Designing a minibinder against a hydrolase

The target is a hydrolase, and the chain used here may be just one domain of it.

Target sequence: MSIRLIATDMDGTFLNNEHDYDHHRFKKVFDKLTKNGVQLVAASGSSYPRLRREFAAVADQMIFISQNGSVIHYGDELIDCFPLHHDDLRAVLVALTRLYGDDDINQLVISGPTTSFVDQSMDEKNFAIVKLFYENVKRVPNLQDIFKYPLNEPLTKISVNFADHIDITNVTSELDNLLPANLIMENSGFNTELIGDAHATKRNALMAIASQFNLRQNEIMTFGDNENDLGMLTLTSHSYAMKNAALPIRLAASNVTRLTNQESGVLDTIEHYFDFSH

Starting binder, 91 residues: SKMTKDDFLDRIDDILEQAEEELEEPDADAIEDLVNKTHDVFDNYPEGELVFQAELLFRRAFFKIKTNRPKASDYFLDLLMAYFKWKEDNQ

A model of the two together, with the target as the first chain:
């Protein structure tokens, strides 16, 4: 039995607290994984362009699960996604218009795998914030009509940042009750709700990859540190919670890394498992 | 008009001066720390890596200032707008 795919979370897992990693050590491990026919997958809440950029030197040989599972690329190729369907997206936009006025929402962003869209009326302060957190941001004449514009890719996520006067715990429950059954709303902090396909999870994206590449669960190794990694960490007996993960996460995984994310615990584990370091 | 690297750095120095005149020490210190770190990034990274490092800095600063220093927020946003003007003019 041999591992054919390794999936790792980024923040708190592969990346240190400075949002970086040991690039020289990584390249050595990556070349050895490639030589042994092992596919590397990076999984993140980040957009695909940002996630790909973390691995620019080897990106053409990697698989990326971006937007917490909504989007899957192999190198530059979109190979799967969990799209927002037109009727579901429209239902969300109608619900937002019913519940909230212009002063209640700071930013409304609709994203595809590589491009994010905002209404042309968004003020410059909010537009700067969106550009800071989203790649390839475009203004469109009327965001309510997003499907009427020529899009080169599906849409996968809606992000709503509510103004500070909105009590997100009470008001967002009203929005959640109006969502189409296919969609789920997740709080990302700072009065921001993310709306996407309810099945778009890191686990389900990894299972879609496994299906496409004819992989069994016992051929998959996973790394994670947080609740949104539990699906990956319970998928396989070759799962590794990071040493720095909270106790419930460490108990859910089959294994725990020897070292923390600050100590390159993912790379250390791979080197040890495959006997790469001598 | 096109904003140069030096125009941007001059602009963020002006933002710090305004913050020091209008904010109390803890909030003004947060803007000073950000401005100093922005200078360090622009001085020490080549243009190809500059954008990545600057935006990493700005994302971290956004969360710190929004959480801990709300009175400094407008000064941070002014800096951020200047940055994206520079980026648009030079990328």
């Amino acid at each position: 039995m041999s591992i054919r795919l390794i999936a790792t979370d980024m923040d708190g897992t592969f990346l240190n607290n400075e949002h970086d990693y040991d690039h020289h050590r990584f390249k050595k491990v990556f070349d050895k994984l490639t030589k042994n026919g092992v596919q590397l997958v990076a999984a993140s809440g980040s957009s695909y362009p940002r996630l790909r950029r973390e691995f620019a030197a080897v990106a053409d040989q990697m698989i990326f699960i971006s937007q917490n599972g909504s989007v899957i690329h192999y190198g530059d190729e979109l190979i799967d996604c969990f799209p927002l369907h037109h009727d579901d997206l429209r239902a969300v936009l109608v619900a937002l218009t019913r519940l909230y006025g212009d002063d209640d929402i700071n930013q409304l962003v609709i994203s595809g795998p590589t491009t994010s869209f905002v209404d042309q009326s968004m003020d410059e302060k909010n537009f700067a914030i969106v550009k800071l957190f989203y790649e390839n941001v475009k203004r469109v004449p009327n965001l309510q009509d997003i499907f009427k514009y020529p899009l080169n890719e599906p849409l996968t996520k809606i992000s709503v940042n509510f103004a500070d006067h909105i009590d997100i715990t009470n008001v967002t429950s009203e929005l959640d009750n109006l969502l189409p059954a296919n969609l789920i709303m997740e709080n990302s902090g700072f009065n921001t709700e993310l709306i996407g396909d309810a099945h778009a999870t890191k686990r389900n994206a990894l299972m879609a990859i496994a299906s496409q590449f004819n992989l069994r669960q016992n051929e998959i190794m996973t790394f994670g540190d947080n609740e949104n990694d539990l699906g990956m960490l319970t998928l396989t007996s070759h799962s590794y919670a990071m040493k720095n993960a909270a106790l419930p996460i460490r108990l859910a995984a089959s294994n725990v890394t020897r070292l923390t994310n600050q100590e390159s615990g993912v790379l250390d584990t791979i080197e040890h498992y495959f006997d790469f370091s001598h | 008009s096109k904003m140069t690297k030096d125009d941007f750095l001059d602009r963020i120095d002006d933002i710090l001066e305004q913050a020091e005149e209008e904010l109390e020490e803890p909030d003004a210190d947060a803007i000073e720390d950000l401005v100093n770190k922005t200078h360090d990034v622009f001085d020490n990274y080549p243009e190809g890596e500059l954008v990545f490092q600057a935006e990493l800095l700005f994302r971290r600063a956004f969360f710190k200032i929004k959480t801990n220093r709300p009175k400094a927020s407008d000064y941070f946003l002014d800096l951020l707008m200047a940055y994206f003007k520079w980026k648009e003019d030079n990328q």

The site spans helices and loops. One target helix presents a hydrophobic patch of A128, I129, L132 and F133, bordered by E124, K125, K131 and E135. Another carries the charged R50, R53 and E54, and loops contribute E18, H19, D20, A56 and F190. The binder faces this surface with helices 3 and 4.

All structures and binding effects described here are computed, and none has been measured in a laboratory. Each mutant is built on the best design so far, called the parent, and compared with it. Replacements are always in the binder.

Mutant 1. The replacements are F52Y, F63W and L80W. In the starting design, F52 rests against the target's R53, F63 against its F133 and F190, and L80 against its A128 and L132. This mutant's predicted engagement with the target fades sharply, and it is dropped. The new residues keep the old contacts, while Y52 adds a hydrogen bond to the target's E54 and W80 adds one to the backbone of A128. However, the binder's E55, F58 and R59 each lose a contact with the target's L132, although F62 gains one. The larger side chains may disturb the fit around L132, but no single replacement can be blamed.

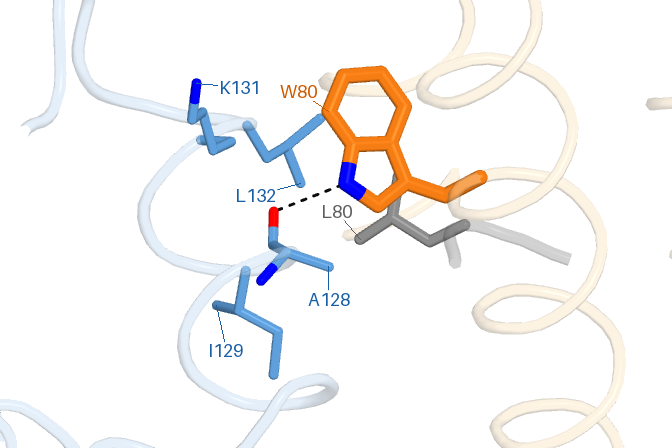
L80W beside the target's A128, I129, K131 and L132, with the old side chain in gray, the new one in orange and target residues in blue. The close-ups each come from a single predicted structure, whose polar contacts are dashed; some don't hold up in repeat predictions, and the text doesn't count them.

Mutant 2. This one combines L56N, R59Y and S73F. L56 touches the target's H19, and S73 has no steady partner. R59 lies against the target's R50, L132 and F133 and hydrogen-bonds to the backbone of L132. Together the replacements raise predicted affinity, and this mutant becomes the parent. Y59 sits against R50 and F133, N56 grazes R50 and R53, and F73 just reaches the target's I129. Tyrosine removes a positive charge from beside R50 while offering a ring to pack with, which may help, though the gain belongs to the three as a set.

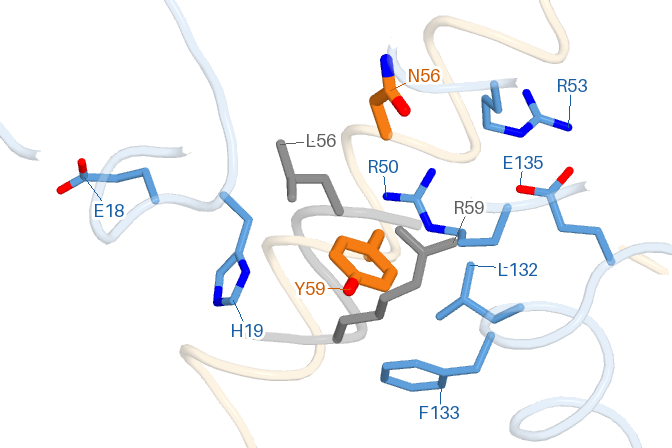
R59Y and L56N with the target's H19, R50, R53, L132 and F133.

Mutant 3. Next come A54M, N56D and Y59R. A54 has no lasting contact, N56 brushes the target's R50 and R53, and Y59 packs against its R50 and F133. The mutant is expected to bind about as strongly as the parent, which stays. Neither M54 nor D56 holds on to the target. R59 recovers its hydrogen bond to the L132 backbone but brings its charge near both R50 and R53. These effects may cancel, and the tie cautions against crediting Y59 alone for the previous gain.

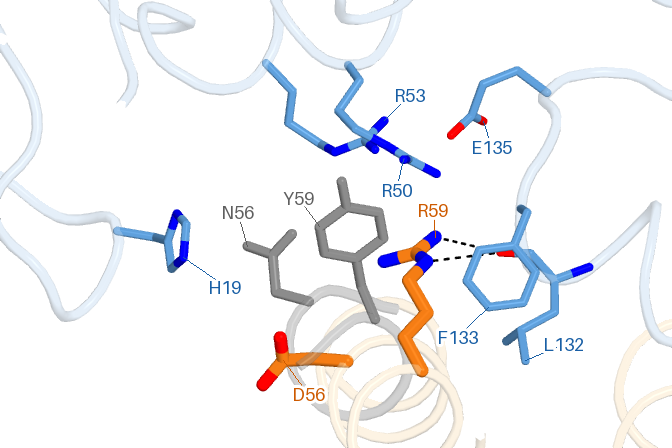
Y59R and N56D with the target's R50, R53, L132 and F133.

Mutant 4. F62M replaces a helix 3 ring that lies on the target's I129 and F133. According to the prediction, the mutant binds far worse than the parent, and it is discarded. It cannot be placed on the target with confidence, so its contacts are unknown. Methionine is hydrophobic too, which suggests that this patch needs the broad, rigid face of a ring as well as a nonpolar surface.

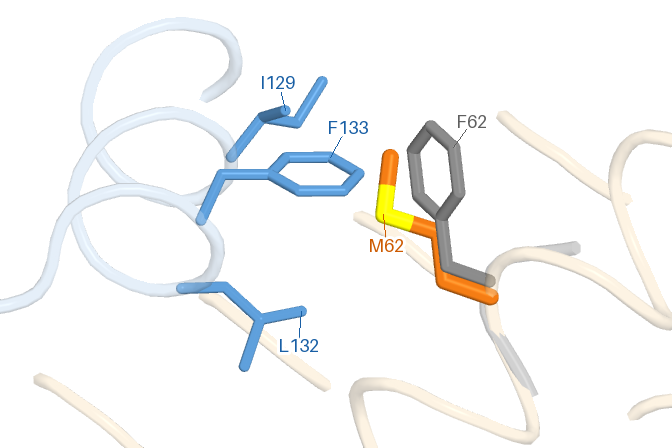
F62M with the target's I129, L132 and F133.

Mutant 5. K87R alters a helix 4 lysine that sits near the like charge of the target's R53. The modelled interface is about as good as the parent's, so K87 stays. R87 only skims the target's K131 and E135, and the salt bridge from the binder's D74 to the target's K125 disappears. Swapping one positive side chain for another seems to matter little at this peripheral position.

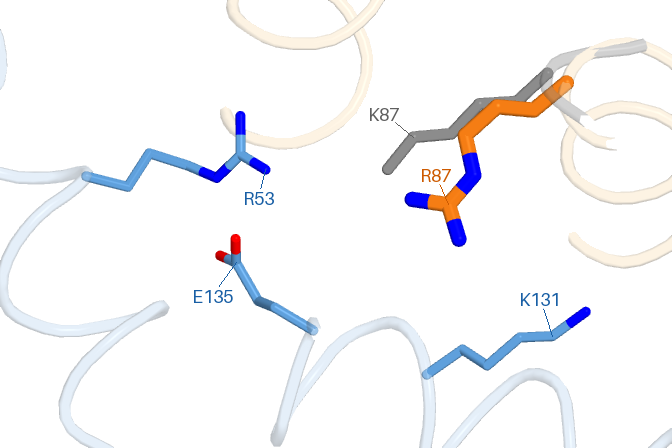
K87R with the target's R53, K131 and E135.

Mutant 6. L80R changes the leucine nestled against the target's A128 and L132. The binder is now expected to bind much less readily, and the parent is kept. No reliable bound arrangement emerges. The likely cause is a long, charged side chain forced onto a nonpolar surface, where it would shed water without finding an opposite charge.

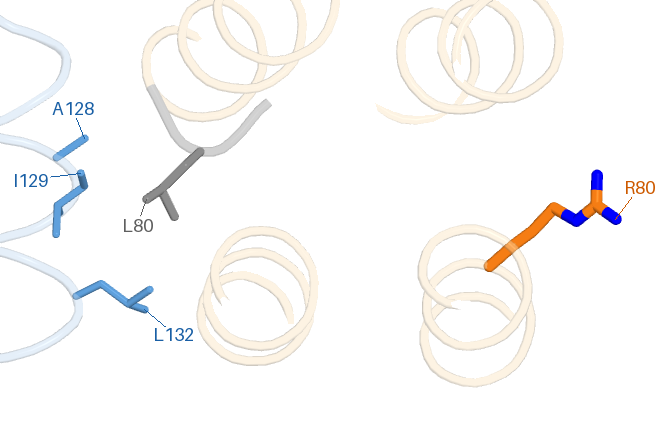
L80R with the target's A128, I129 and L132.

Mutant 7. Here F52Y joins N56H and F76D. F52 leans on the target's R53, N56 lightly touches its R50 and R53, and F76 is at the margin of its L132. Predicted engagement weakens greatly, and none of the three is carried forward. The binding geometry is too uncertain to read. D76 could put a charge beside the hydrophobic patch or unsettle the binder's own packing. F52Y has now appeared in two poorer mutants, but never alone.

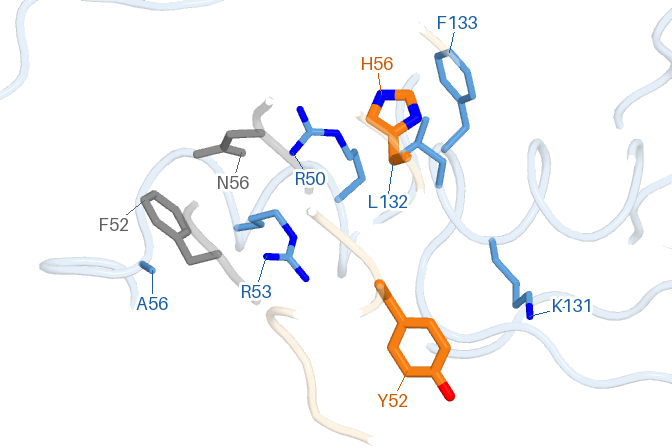
F52Y and N56H with the target's R50, R53 and A56.

Mutant 8. The replacements are Y59D, F73K and K87L. Y59 contacts the target's R50 and F133, F73 grazes its I129, and K87 is near its R53. The combination lowers computed affinity steeply, leaving the parent in place. The model finds no convincing way to dock it. Aspartate might seem a natural partner for R50, but it cannot cover F133 as tyrosine or a long arginine can. That is one possible reason, and the other two replacements may contribute.

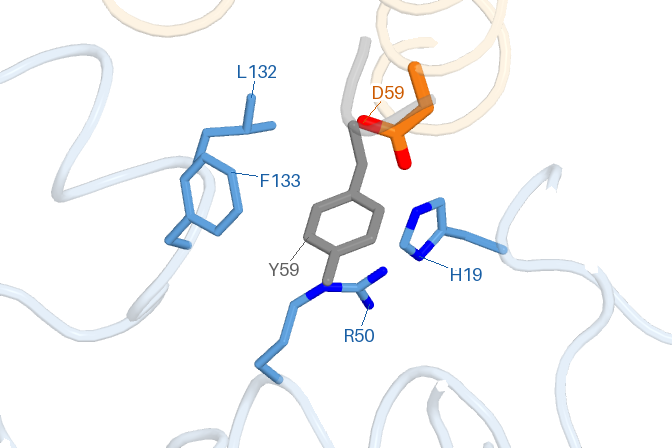
Y59D with the target's H19, R50, L132 and F133.

Mutant 9. F52N is made alone, at the helix 3 position whose ring rests on the target's R53. The mutant is predicted to bind more strongly, and it becomes the parent. N52 still packs against R53, now hydrogen-bonds to it, and also touches the target's A56. A compact polar side chain appears to suit this spot, since its amide oxygen can accept a hydrogen bond from arginine.

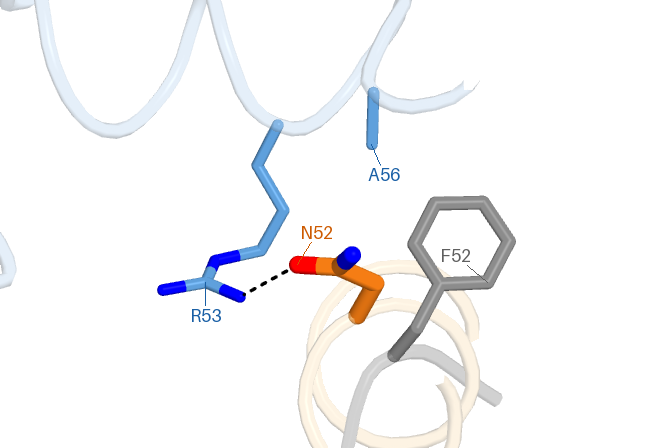
F52N with the target's R53 and A56.

Mutant 10. Y59D is paired with R60H and F73L. Y59 lies against the target's R50 and F133, and F73 has a slight contact with its I129. In this parent, R60 forms salt bridges with the target's D20 and E54 and a hydrogen bond to the backbone of H19. The prediction puts the mutant far below the parent, so it is set aside. Its position on the target is unresolved. Histidine is shorter than arginine and mostly neutral, so it probably cannot keep the salt bridges, but Y59D is again a suspect.

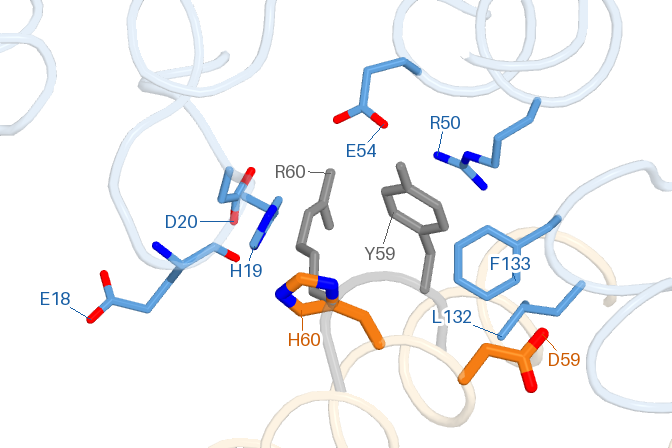
R60H and Y59D with the target's H19, D20, R50, E54 and F133.

Mutant 11. This mutant carries N56E, F62A and F63L. N56 now hydrogen-bonds to the target's R50 and the backbone of R53. F62 covers the target's I129, L132 and F133, and F63 touches its H19 and F133. The predicted interface is much poorer than the parent's, and the replacements are dropped. There is no trustworthy complex to inspect. Removing two neighboring rings probably strips much of the packing from the hydrophobic patch, in line with F62M. The effect of N56E cannot be separated out.

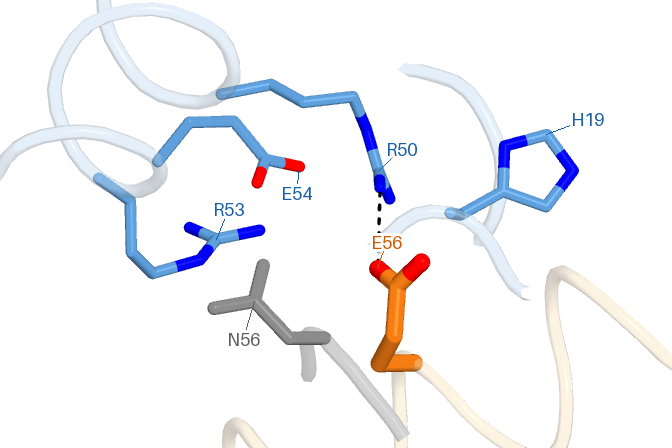
N56E with the target's H19, R50, R53 and E54.

Mutant 12. The replacements are P26E, V51T and N52D. P26, in helix 2, makes no steady target contact, and V51 brushes the target's R53. N52 hydrogen-bonds to R53 and touches the target's A56. The binder is expected to bind much as before, so the parent stands. E26 and T51 engage the target no more than their predecessors, while D52 keeps the packing and forms a salt bridge with R53. A small side chain offering oxygen to R53 seems sufficient, with no evident benefit from the charge in this combination.

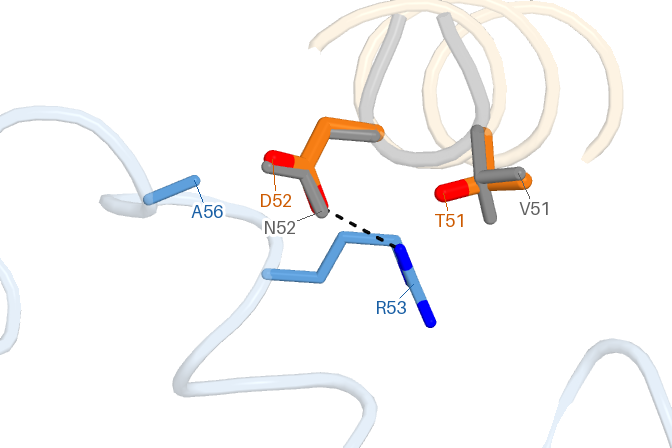
N52D and V51T with the target's R53 and A56.

Mutant 13. R60K changes the arginine that bridges the target's D20 and E54 and hydrogen-bonds to its H19 backbone. Predicted engagement remains about steady, and R60 is retained. K60 keeps the packing against H19 and D20 and the salt bridge to D20, but gives up the other two bonds. The binder's Y59 gains contact with the target's L132 as F58 loses it. A long positive side chain reaching D20 appears to be enough.

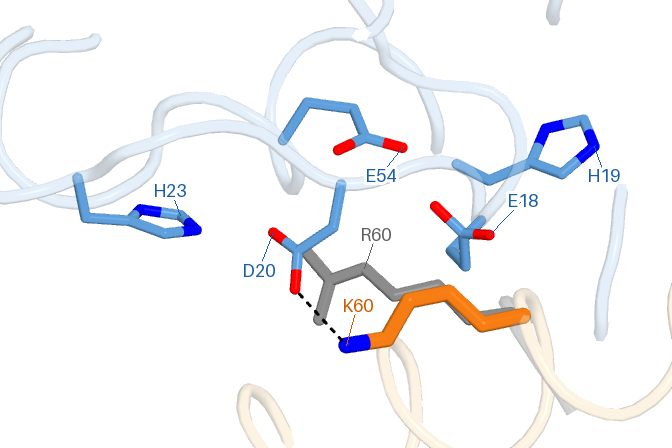
R60K with the target's H19, D20 and E54.

Mutant 14. E55L, F62L and M81G are made together. E55 forms a salt bridge with the target's R53, though it also lies near the like charge of E135. F62 sits on the target's I129, L132 and F133, and M81 on its E124 and K125. The set cuts computed affinity sharply and is not kept. The model cannot settle on a bound structure. Losing the ring at 62 fits the earlier results, but the loss of E55's charge and a helix-weakening glycine could also matter.

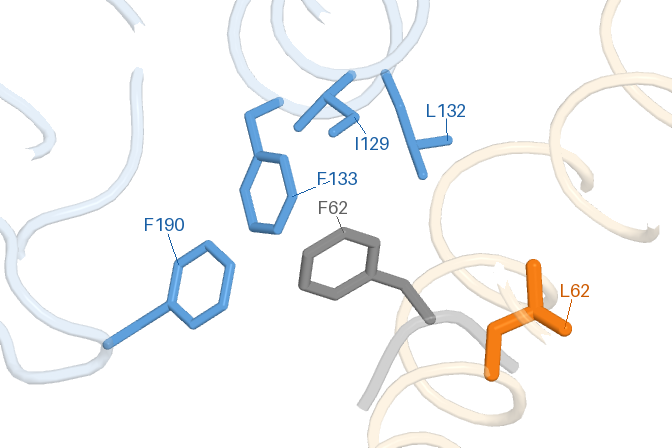
F62L with the target's I129, L132, F133 and F190.

The best design overall is mutant 9, which carries F52N, L56N, R59Y and S73F. It is predicted to bind far better than the starting design, with a confidently modelled interface.

Final sequence: SKMTKDDFLDRIDDILEQAEEELEEPDADAIEDLVNKTHDVFDNYPEGELVNQAENLFYRAFFKIKTNRPKAFDYFLDLLMAYFKWKEDNQ

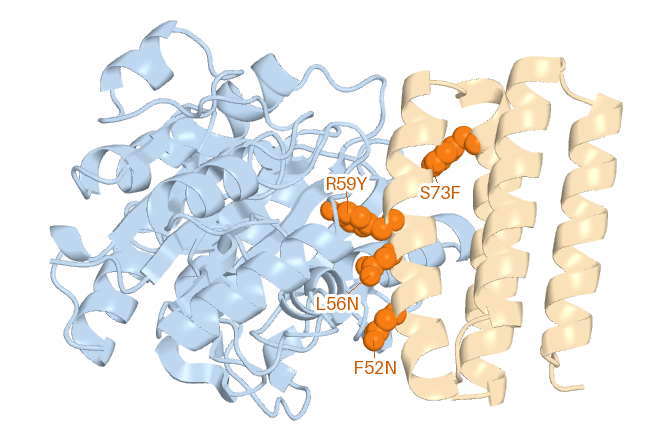
The whole final complex, with the target in pale blue, the binder in pale orange and the side chains that differ from the start as orange spheres.

The predictions favor a binder that covers the target's A128, I129, L132 and F133 with hydrophobic side chains. The clearest evidence is for phenylalanine at binder position 62 and leucine at 80, where the single replacements F62M and L80R are each very costly. F58, F63, L77 and F84 complete this surface, though none is tested alone.

Around the patch, the predictions favor polar partners. Binder position 52 suits a small residue that bonds to the target's R53, either asparagine or apparently aspartate. Position 60 takes arginine or lysine to pair with the target's D20. Position 59 accommodates tyrosine or arginine, both able to reach the target's F133. The binder's E55 and N56 add bonds to the target's R53 and R50, although their separate value is unknown.

The main things to avoid are losing the ring at 62 and putting arginine at 80. Aspartate at 59 and enlarging several interface residues at once also look unfavorable, on the weaker evidence of combined replacements.